# Working an Interface Residue by Residue: A Minibinder Against UPF0102 Protein GCM10011365_11590

The target is UPF0102 protein GCM10011365_11590, from Pseudomonadota.

Target sequence: MACEFLQQQGLTLLTGNFRIKAGEVDLIMQDGDTVVFIEVRYRRHQQWASAEESVTRAKQHRICQAAAAYLKKKHMTNRCYCRFDVVAINGSLTPPRINWIENAFQQTFFN

Starting minibinder sequence: MKVIGYDKINGIRYRFELDLKTGKSVISEAGSEKPLLTFYYYIPKGALSDKELIELQFRLAKEELKEYLEENQ

Predicted structure:
């Protein structure tokens, strides 16, 4: 669902479920000249006052580790724009409500 | 295609901006340019006519606003 939603928004899939020992990324997609690393979150409640959509620092680090590995594998390190998004899906509804948060957190791979 | 609609809840008038192509909904208080809520519904292309999609997306967006207001009372 998240991939198909983002394709409807104009993004193109590069890879799904990219994993290394140090981390993982749910979706890697292309948006124009930008490589987008996407965390997909599923929720069953309809609450709007939710900070729970935030990705923890530990999870951000794991996503950044996997993102750096992906860019290195594809020989794209320092050769493309990239960003980190969150797609939060409230699956208790039909159709599900989707919160798409672009630039949800900043990369830290200078460390 | 964007469609503009209005609804009044508890004496306050709200403006609904619905993008039928993307499924994006933006809700604000009437007269305010600052969005109150922004969200999407995923509806596969071709599943509904434009008229059906307007009716569905507007009804669902109104329900979301009502739930939001109940949470913030």
């Amino acid at each position: 669902m998240a991939c198909e939603f983002l394709q409807q928004q104009g993004l193109t899939l590069l890879t799904g479920n990219f994993r290394i020992k140090a981390g993982e990324v749910d979706l890697i997609m292309q948006d124009g000249d930008t490589v987008v690393f996407i965390e997909v979150r599923y929720r069953r409640h309809q609450q709007w006052a939710s900070a729970e959509e935030s990705v923890t620092r530990a999870k951000q680090h794991r996503i950044c580790q996997a993102a750096a590995a992906y860019l290195k594998k594809k020989h794209m390190t320092n050769r493309c724009y990239c960003r980190f998004d969150v797609v939060a899906i409230n699956g208790s509804l039909t159709p599900p409500r989707i919160n798409w948060i672009e630039n949800a957190f900043q990369q830290t791979f200078f460390n | 295609m964007k469609v503009i609609g209005y609804d009044k809840i508890n004496g306050i008038r709200y403006r609904f901006e619905l993008d039928l192509k993307t499924g994006k909904s933006v809700i604000s208080e009437a007269g305010s340019e600052k969005p109150l809520l922004t969200f999407y519904y995923y509806i596969p292309k071709g599943a509904l006519s434009d008229k059906e999609l307007i009716e569905l997306q507007f009804r669902l967006a109104k329900e979301e606003l009502k739930e939001y207001l109940e949470e913030n009372q």

Both the structures and the outcomes below are computed, not measured, and any predicted effect on binding may be wrong.

1. The first design makes two mutations in the starting binder, which serves as the template: p.Leu37Pro in strand 4 and p.Glu64Tyr in helix 1. Honestly, the double mutant looks like a wash by prediction, and the template stays as it was. Leu37 packs on the target's Trp48, whereas Pro37 makes no steady contact. Glu64 hydrogen-bonds to the target's Trp48, packs on Trp48 and Arg97, and forms a salt bridge with Arg97. Tyr64 keeps only the packing. Its broad aromatic ring may partly make up for the lost charge, but the paired mutations cannot be judged separately.

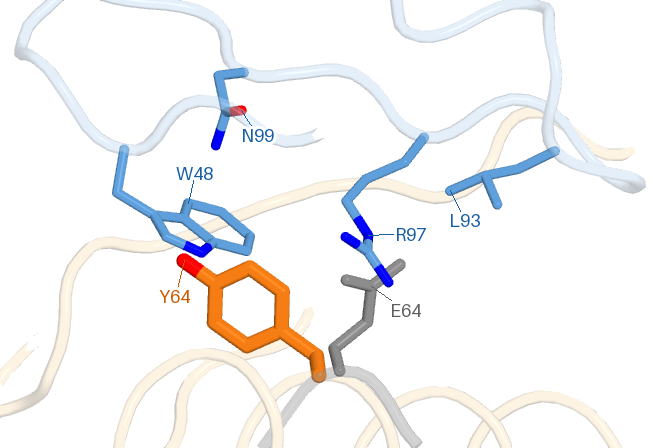
Close-up of p.Glu64Tyr, with the old side chain in gray, the new one in orange, and the target's Trp48, Leu93, Arg97 and Asn99 in blue. These views use one predicted model apiece and draw its polar contacts as dashes; only those that persist from model to model count as bonds in the text.

2. The next design combines p.Tyr40Phe in strand 4, p.Ile43Val and p.Pro44Leu in the loop after it, and p.Glu64Ile in helix 1. In this variant, the binder's hold on the target is predicted to be far weaker, so none of the four is kept. In the template, Tyr40 packs on the target's Phe5, Gln9 and Trp100 and pairs backbone to backbone with Ile98. Ile43 packs on Pro95, and its backbone hydrogen-bonds to Gln8. Pro44 only grazes Gln8. The mutant's placement is too uncertain to read new contacts from it. One plausible contributor is Ile64, which can neither hydrogen-bond through its side chain nor pair with Arg97's charge.

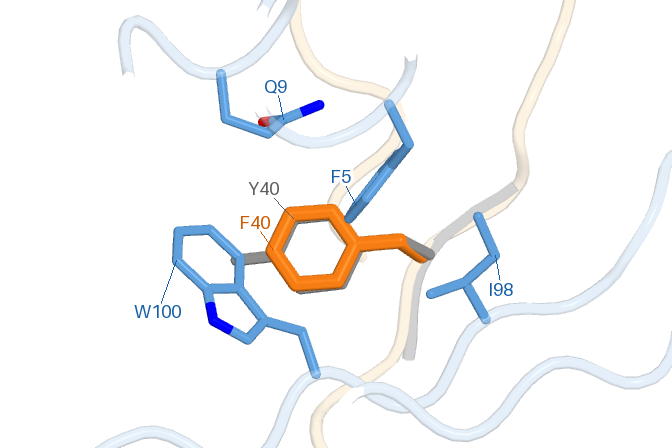
Close-up of p.Tyr40Phe, with the target's Phe5, Gln9, Ile98 and Trp100.

3. Here two tyrosines become phenylalanines: p.Tyr42Phe in the loop after strand 4 and p.Tyr68Phe in helix 1. With both changes, the binder likely ranks alongside the template, which is retained. Tyr42 packs on the target's Glu4, Phe5 and Gln8. Phe42 keeps those contacts, adds Met1, and gains a backbone-to-backbone hydrogen bond with Pro96. Residue 68 packs on Trp48 before and after, while the binder's Tyr41 loses its packing on Pro96. Presumably the hydroxyls matter little here, since the aromatic rings remain and neither tyrosine's hydroxyl has a listed hydrogen bond.

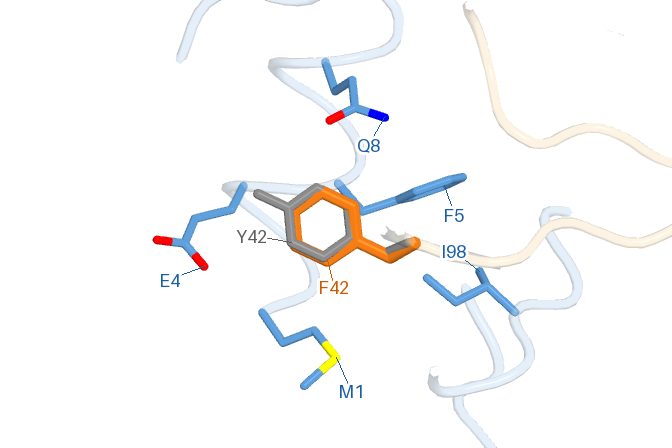
Close-up of p.Tyr42Phe, with the target's Met1, Glu4, Phe5, Gln8 and Ile98.

4. This design pairs p.Thr22Leu, in a loop, with p.Tyr42Met, in the loop after strand 4. The outcome of the pair for engagement of the target is predicted to be no real change, and the template stands. Thr22 offers the target's Gln9 a backbone hydrogen bond. Leu22 keeps that bond and also packs on Gln9. Met42 still packs on Glu4 and Phe5, but exchanges Gln8 for Ile98. A likely reason for the even result is that methionine, though not aromatic, is large and nonpolar enough to keep covering Phe5.

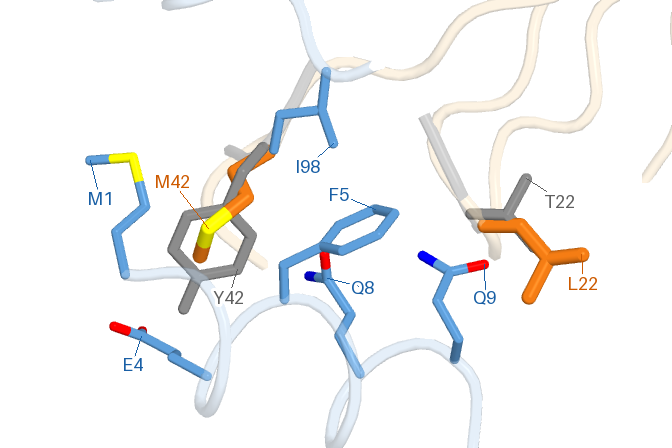
Close-up of p.Tyr42Met and p.Thr22Leu, with the target's Met1, Glu4, Phe5, Gln8, Gln9 and Ile98.

5. Two nonpolar residues enter together: p.Tyr40Val in strand 4 and p.Glu64Leu in helix 1. Honestly, the mutant looks like a large step backward in the prediction, and neither change is carried forward. Tyr40 packs on the target's Phe5, Gln9 and Trp100, while Glu64 pairs with Arg97 and contacts Trp48. No dependable pose shows what replaces these contacts. Valine is much smaller than tyrosine and has no ring, so it probably covers Phe5 and Trp100 less well. The loss of Glu64's charge may add to the damage.

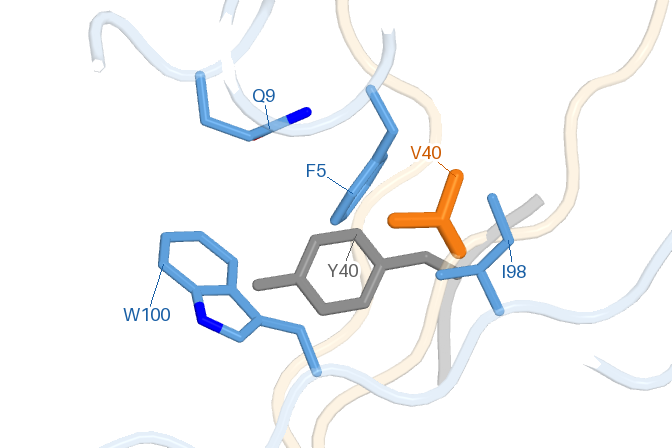
Close-up of p.Tyr40Val, with the target's Phe5, Gln9, Ile98 and Trp100.

6. This design contains p.Phe16Met in strand 2, p.Tyr42Phe in the loop after strand 4, and p.Ala61Ser and p.Tyr68Phe in helix 1. In this variant, the binder's hold on the target is predicted to be essentially unchanged, so the template remains. Positions 16 and 61 have no steady target contact before or after. Phe42 again packs on the target's Met1, Glu4, Phe5 and Gln8 and pairs with Pro96 through the backbone. Phe68 still packs on Trp48, and Tyr41 again loses Pro96. The preserved aromatic rings probably account for much of the even result.

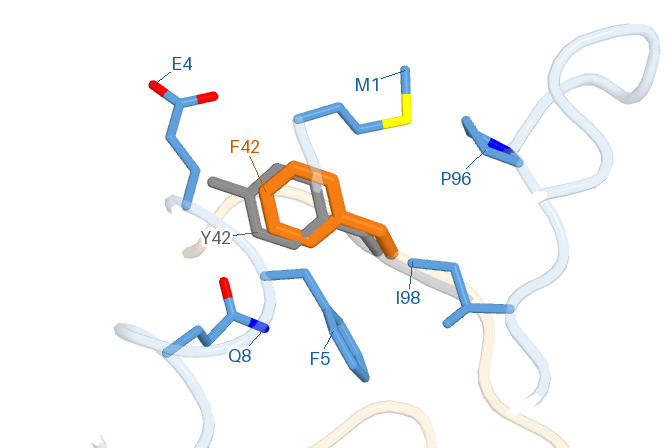
Close-up of p.Tyr42Phe, with the target's Met1, Glu4, Phe5, Gln8, Pro96 and Ile98.

7. Neighboring loop tyrosines are exchanged for basic residues: p.Tyr41Lys and p.Tyr42Arg. With these two mutations, the binder likely ranks far below the template, which is kept. Tyr41 packs on the target's Pro95, Pro96 and Arg97, and Tyr42 on Glu4, Phe5 and Gln8. The mutant's pose is not reliable enough to assign new contacts. A reasonable inference is that Lys41 brings a positive charge toward the already positive Arg97. Arg42 could in principle suit the acidic Glu4, but any such benefit does not rescue the pair.

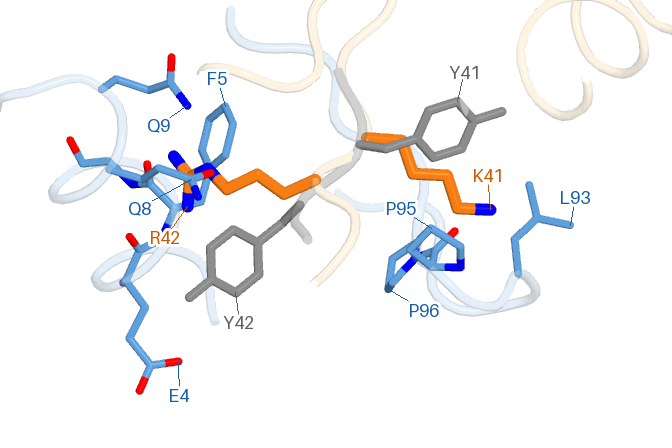
Close-up of p.Tyr42Arg and p.Tyr41Lys, laid onto the earlier design's pose, with the target's Glu4, Phe5, Leu6, Gln8, Gln9, Leu93, Pro95 and Pro96.

8. Four mutations are made at once: p.Thr22Gln and p.Lys45Thr in loops, p.Tyr40Asp in strand 4 and p.Glu64Asp in helix 1. The outcome of this set for engagement of the target is predicted to be a heavy loss, and all four are dropped. Thr22 has its backbone hydrogen bond to the target's Gln9, and Lys45 makes only slight contact with Gln8. Tyr40 packs on Phe5, Gln9 and Trp100. The new arrangement cannot be modelled confidently. Asp40 is a likely problem, since it replaces a large ring with a small, charged group beside Phe5 and Trp100.

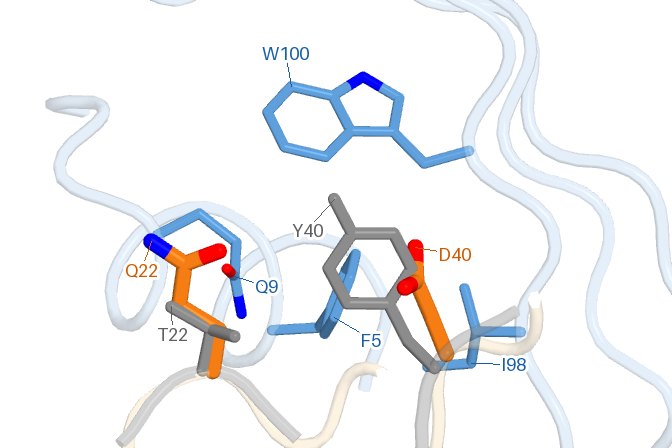
Close-up of p.Tyr40Asp and p.Thr22Gln, laid onto the earlier design's pose, with the target's Phe5, Gln9, Ile98 and Trp100.

9. The next set is p.Gly23Asn in strand 3, p.Leu37Gln and p.Tyr40Phe in strand 4, and p.Tyr68Phe in helix 1. Honestly, the mutant looks like a plain step backward by prediction, and the template is unchanged. Gly23 has no steady target contact. Leu37 and Tyr68 pack on the target's Trp48, and Tyr40 packs on Phe5, Gln9 and Trp100. The mutant yields no settled pose, so the contacts do not explain the loss. Gln37 is one suspect, because it places a polar side chain where a nonpolar one meets Trp48.

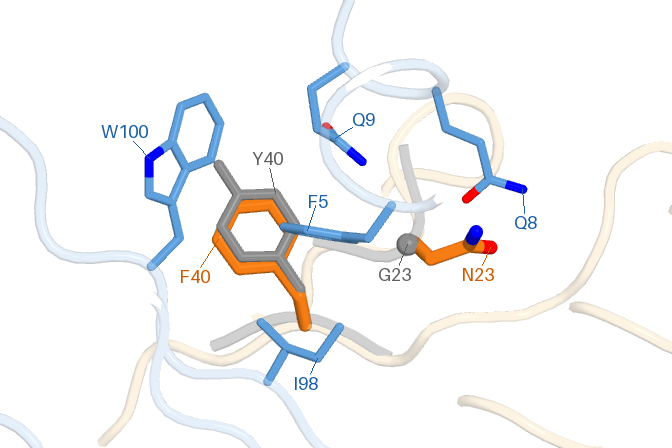
Close-up of p.Tyr40Phe and p.Gly23Asn, with the target's Phe5, Gln8, Gln9, Ile98 and Trp100.

10. This design joins p.Tyr40Asp in strand 4, p.Tyr41Leu and p.Ile43Asn in the following loop, and p.Glu64Lys in helix 1. In this variant, the binder's hold on the target is predicted to be far weaker, and nothing is carried forward. Tyr40 and Tyr41 between them pack on the target's Phe5, Gln9, Trp100, Pro95, Pro96 and Arg97, and Ile43 also reaches Pro95. No replacement contacts can be assigned with confidence. Lys64 probably hurts, since it reverses the charge that forms the salt bridge with Arg97.

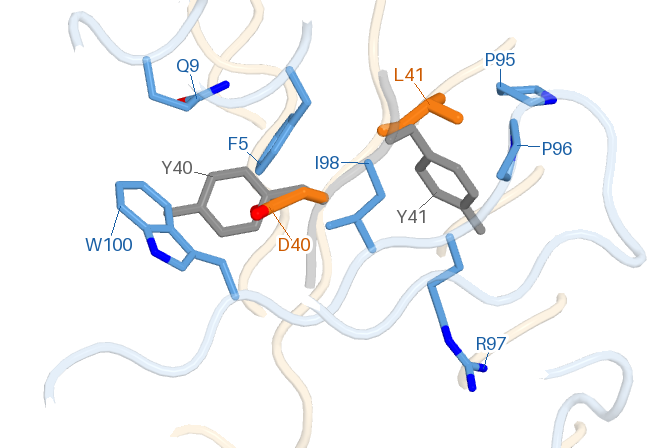
Close-up of p.Tyr40Asp and p.Tyr41Leu, laid onto the earlier design's pose, with the target's Phe5, Gln9, Pro95, Pro96, Arg97, Ile98 and Trp100.

11. Two residues at the margin of the interface change: p.Lys21Tyr in a loop and p.Glu67Val in helix 1. With both, the binder likely ranks far above the template, so this design becomes the new template. Residue 21 touches the target's Gln8 only lightly before and after. Glu67 barely meets Gln46, whereas Val67 packs on both Gln46 and Trp48. Glu64 loses its hydrogen bond to Trp48. Valine's nonpolar side chain plausibly suits Trp48 better than a charged one, though Tyr21 may also contribute.

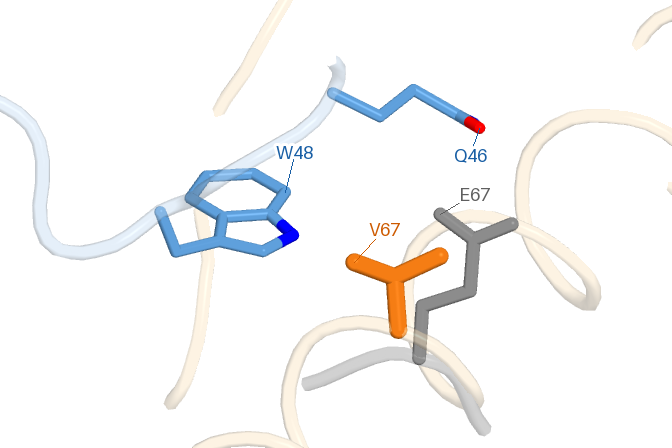
Close-up of p.Glu67Val, with the target's Gln46 and Trp48.

12. Starting from that template, p.Leu60Lys and p.Glu71Gln are introduced, both in helix 1. The outcome of the pair for engagement of the target is predicted to be a large loss, and the template holds. Lys60 still packs on the target's Pro95, as Leu60 does, and gains a hydrogen bond to Thr94's backbone. Gln71 keeps its packing on Gln47 and Trp48 and its bond to Trp48's backbone, but loses the one to Ala49's. Val67 stops packing on Trp48, and Glu64 loses a hydrogen bond to Gln46. These shifts do not clearly explain so large a fall, although a charged lysine may suit the nonpolar Pro95 poorly.

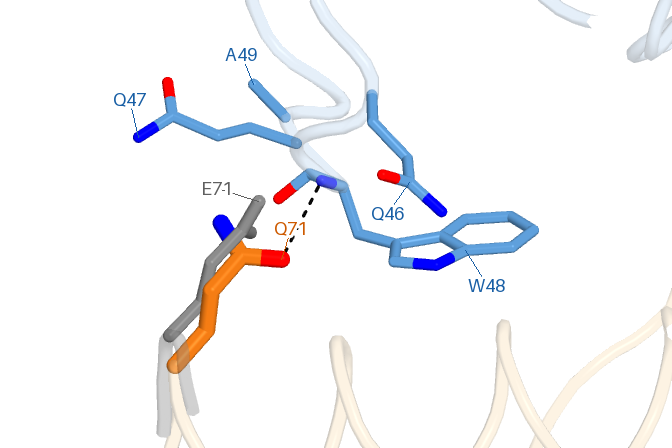
Close-up of p.Glu71Gln, with the target's Gln46, Gln47, Trp48 and Ala49.

13. This design carries p.Ile9Val in strand 1, p.Ser25Ile in strand 3, and p.Gln57Phe and p.Glu71Gln in helix 1. Honestly, the mutant looks like a clear improvement by prediction, and all four mutations join the template. Positions 9 and 25 make no steady target contact, and Phe57 only brushes the target's Pro95. Gln71 still packs on Trp48 and bonds to its backbone, but loses Gln47 and Ala49. Glu64 and Val67 also stop packing on Trp48. The contacts therefore do not explain the gain, which cannot be credited to any single mutation.

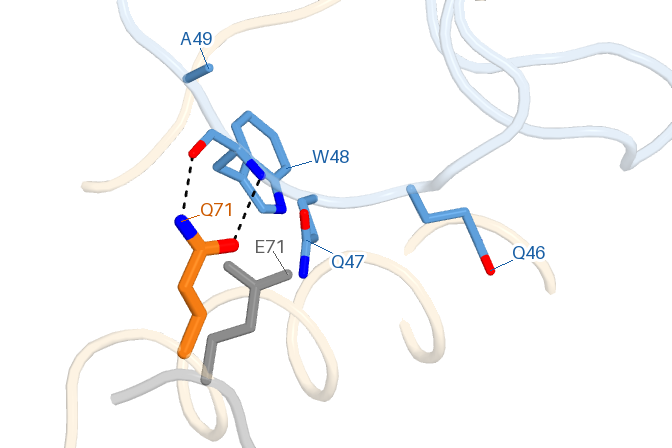
Close-up of p.Glu71Gln in this second combination, with the target's Gln46, Gln47, Trp48 and Ala49.

14. The updated template now receives p.Tyr40Phe in strand 4, p.Tyr41Phe and p.Tyr42Asp in the next loop, and p.Glu64Asp in helix 1. In this variant, the binder's hold on the target is predicted to be far weaker, and the set is discarded. The three tyrosines pack along the target from Glu4, Phe5 and Gln8 to Pro95, Pro96 and Trp100. Glu64 now packs on Gln46 and Arg97, hydrogen-bonds to Gln46 and keeps its salt bridge with Arg97. The mutant's pose is unreliable. Asp42 likely adds repulsion, because it brings a negative charge toward Glu4.

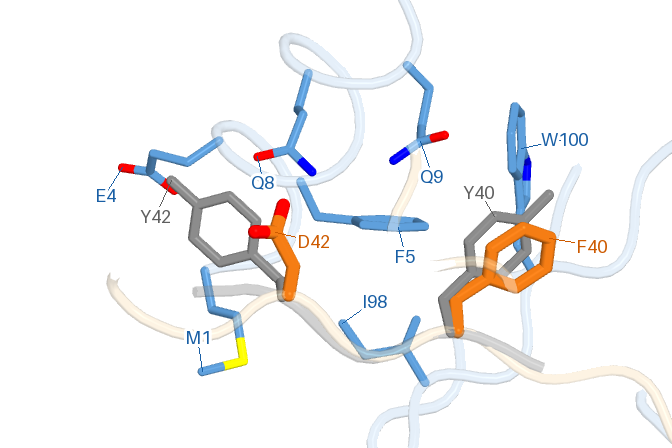
Close-up of p.Tyr40Phe and p.Tyr42Asp, laid onto the earlier design's pose, with the target's Met1, Glu4, Phe5, Gln8, Gln9, Ile98 and Trp100.

15. Next come p.Gly23Ser in strand 3, p.Tyr40Ile in strand 4, and p.Leu60Gly and p.Gln71Tyr in helix 1. With these four, the binder likely ranks far below the template, which is retained. Gly23 makes no steady target contact. Tyr40 packs on the target's Phe5, Gln9 and Trp100, Leu60 on Pro95, and Gln71 on Trp48. No firm pose shows what follows. The simplest inference is lost coverage: isoleucine has no aromatic ring, and glycine has no side chain to pack on Pro95.

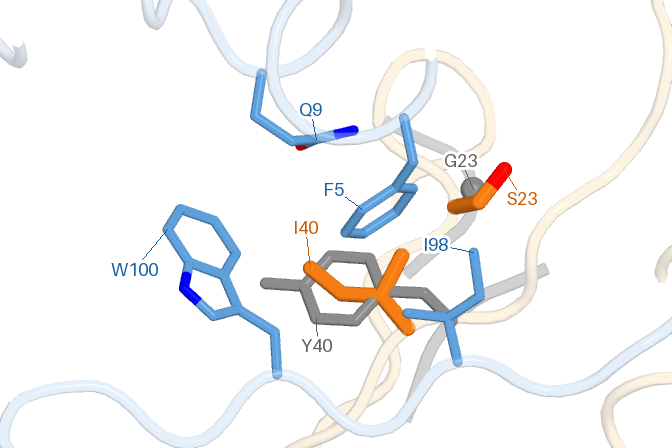
Close-up of p.Tyr40Ile and p.Gly23Ser, with the target's Phe5, Gln9, Ile98 and Trp100.

16. This design combines p.Phe39Gln in strand 4 with p.Glu64Asp in helix 1. The outcome of the pair for engagement of the target is predicted to be a severe loss, and the template keeps both original residues. Gln39 still packs on the target's Trp48 and Arg97 and gains a hydrogen bond to Trp48. Asp64 retains the salt bridge with Arg97 and the hydrogen bond to Gln46, but gives up its backbone bond to Trp48. Gln71 no longer packs on Trp48. With so much preserved, the contacts do not account for the size of the fall. Replacing an aromatic ring with a polar chain at position 39 may be part of it.

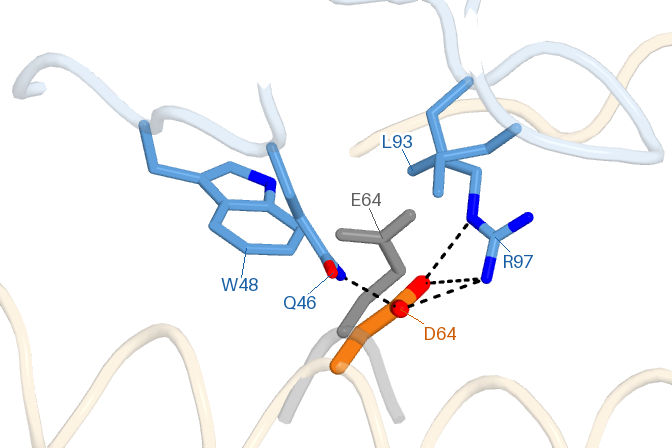
Close-up of p.Glu64Asp, with the target's Gln46, Trp48, Leu93 and Arg97.

The best design overall is therefore the template formed in the thirteenth paragraph. It carries p.Lys21Tyr, p.Glu67Val, p.Ile9Val, p.Ser25Ile, p.Gln57Phe and p.Glu71Gln, and is predicted to bind far better than the starting design.

Final minibinder sequence: MKVIGYDKVNGIRYRFELDLYTGKIVISEAGSEKPLLTFYYYIPKGALSDKELIELFFRLAKEELKVYLEQNQ

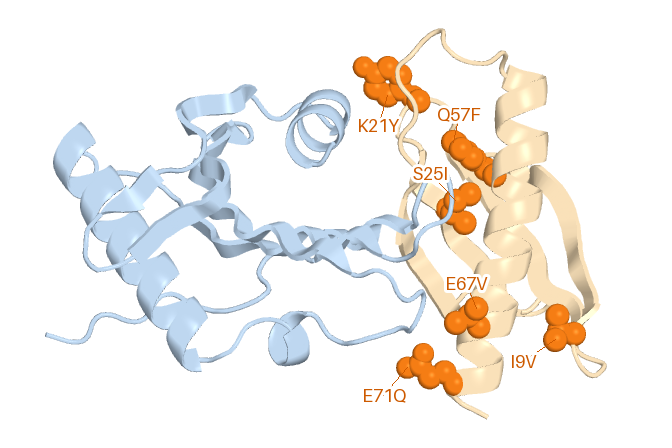
The whole final complex, with the target in pale blue, the binder in pale orange, and the side chains that differ from the start as orange spheres.

What does this target want from a binder? The predictions favor an aromatic surface along strand 4 and the loop after it. Tyr40 belongs against the target's Phe5, Gln9 and Trp100: every design that replaces it falls, even with phenylalanine, though always alongside other mutations. Position 42 is more forgiving, accepting phenylalanine or methionine but appearing in losing designs as arginine or aspartate. Tyr41 and Phe39 are best kept, with the same caution about combined changes.

On helix 1, the predictions favor Glu64 facing Arg97. Tyrosine is tolerated there alongside Pro37, while isoleucine, leucine, lysine and aspartate occur only in losing sets. Leu60 suits Pro95, and a nonpolar Val67 near Gln46 and Trp48 accompanies the largest gain. Position 68 needs an aromatic ring more than a hydroxyl, and Gln71 is compatible with the best design. What to avoid is a positive charge near Arg97, a negative one near Glu4, and small or charged residues in place of Tyr40.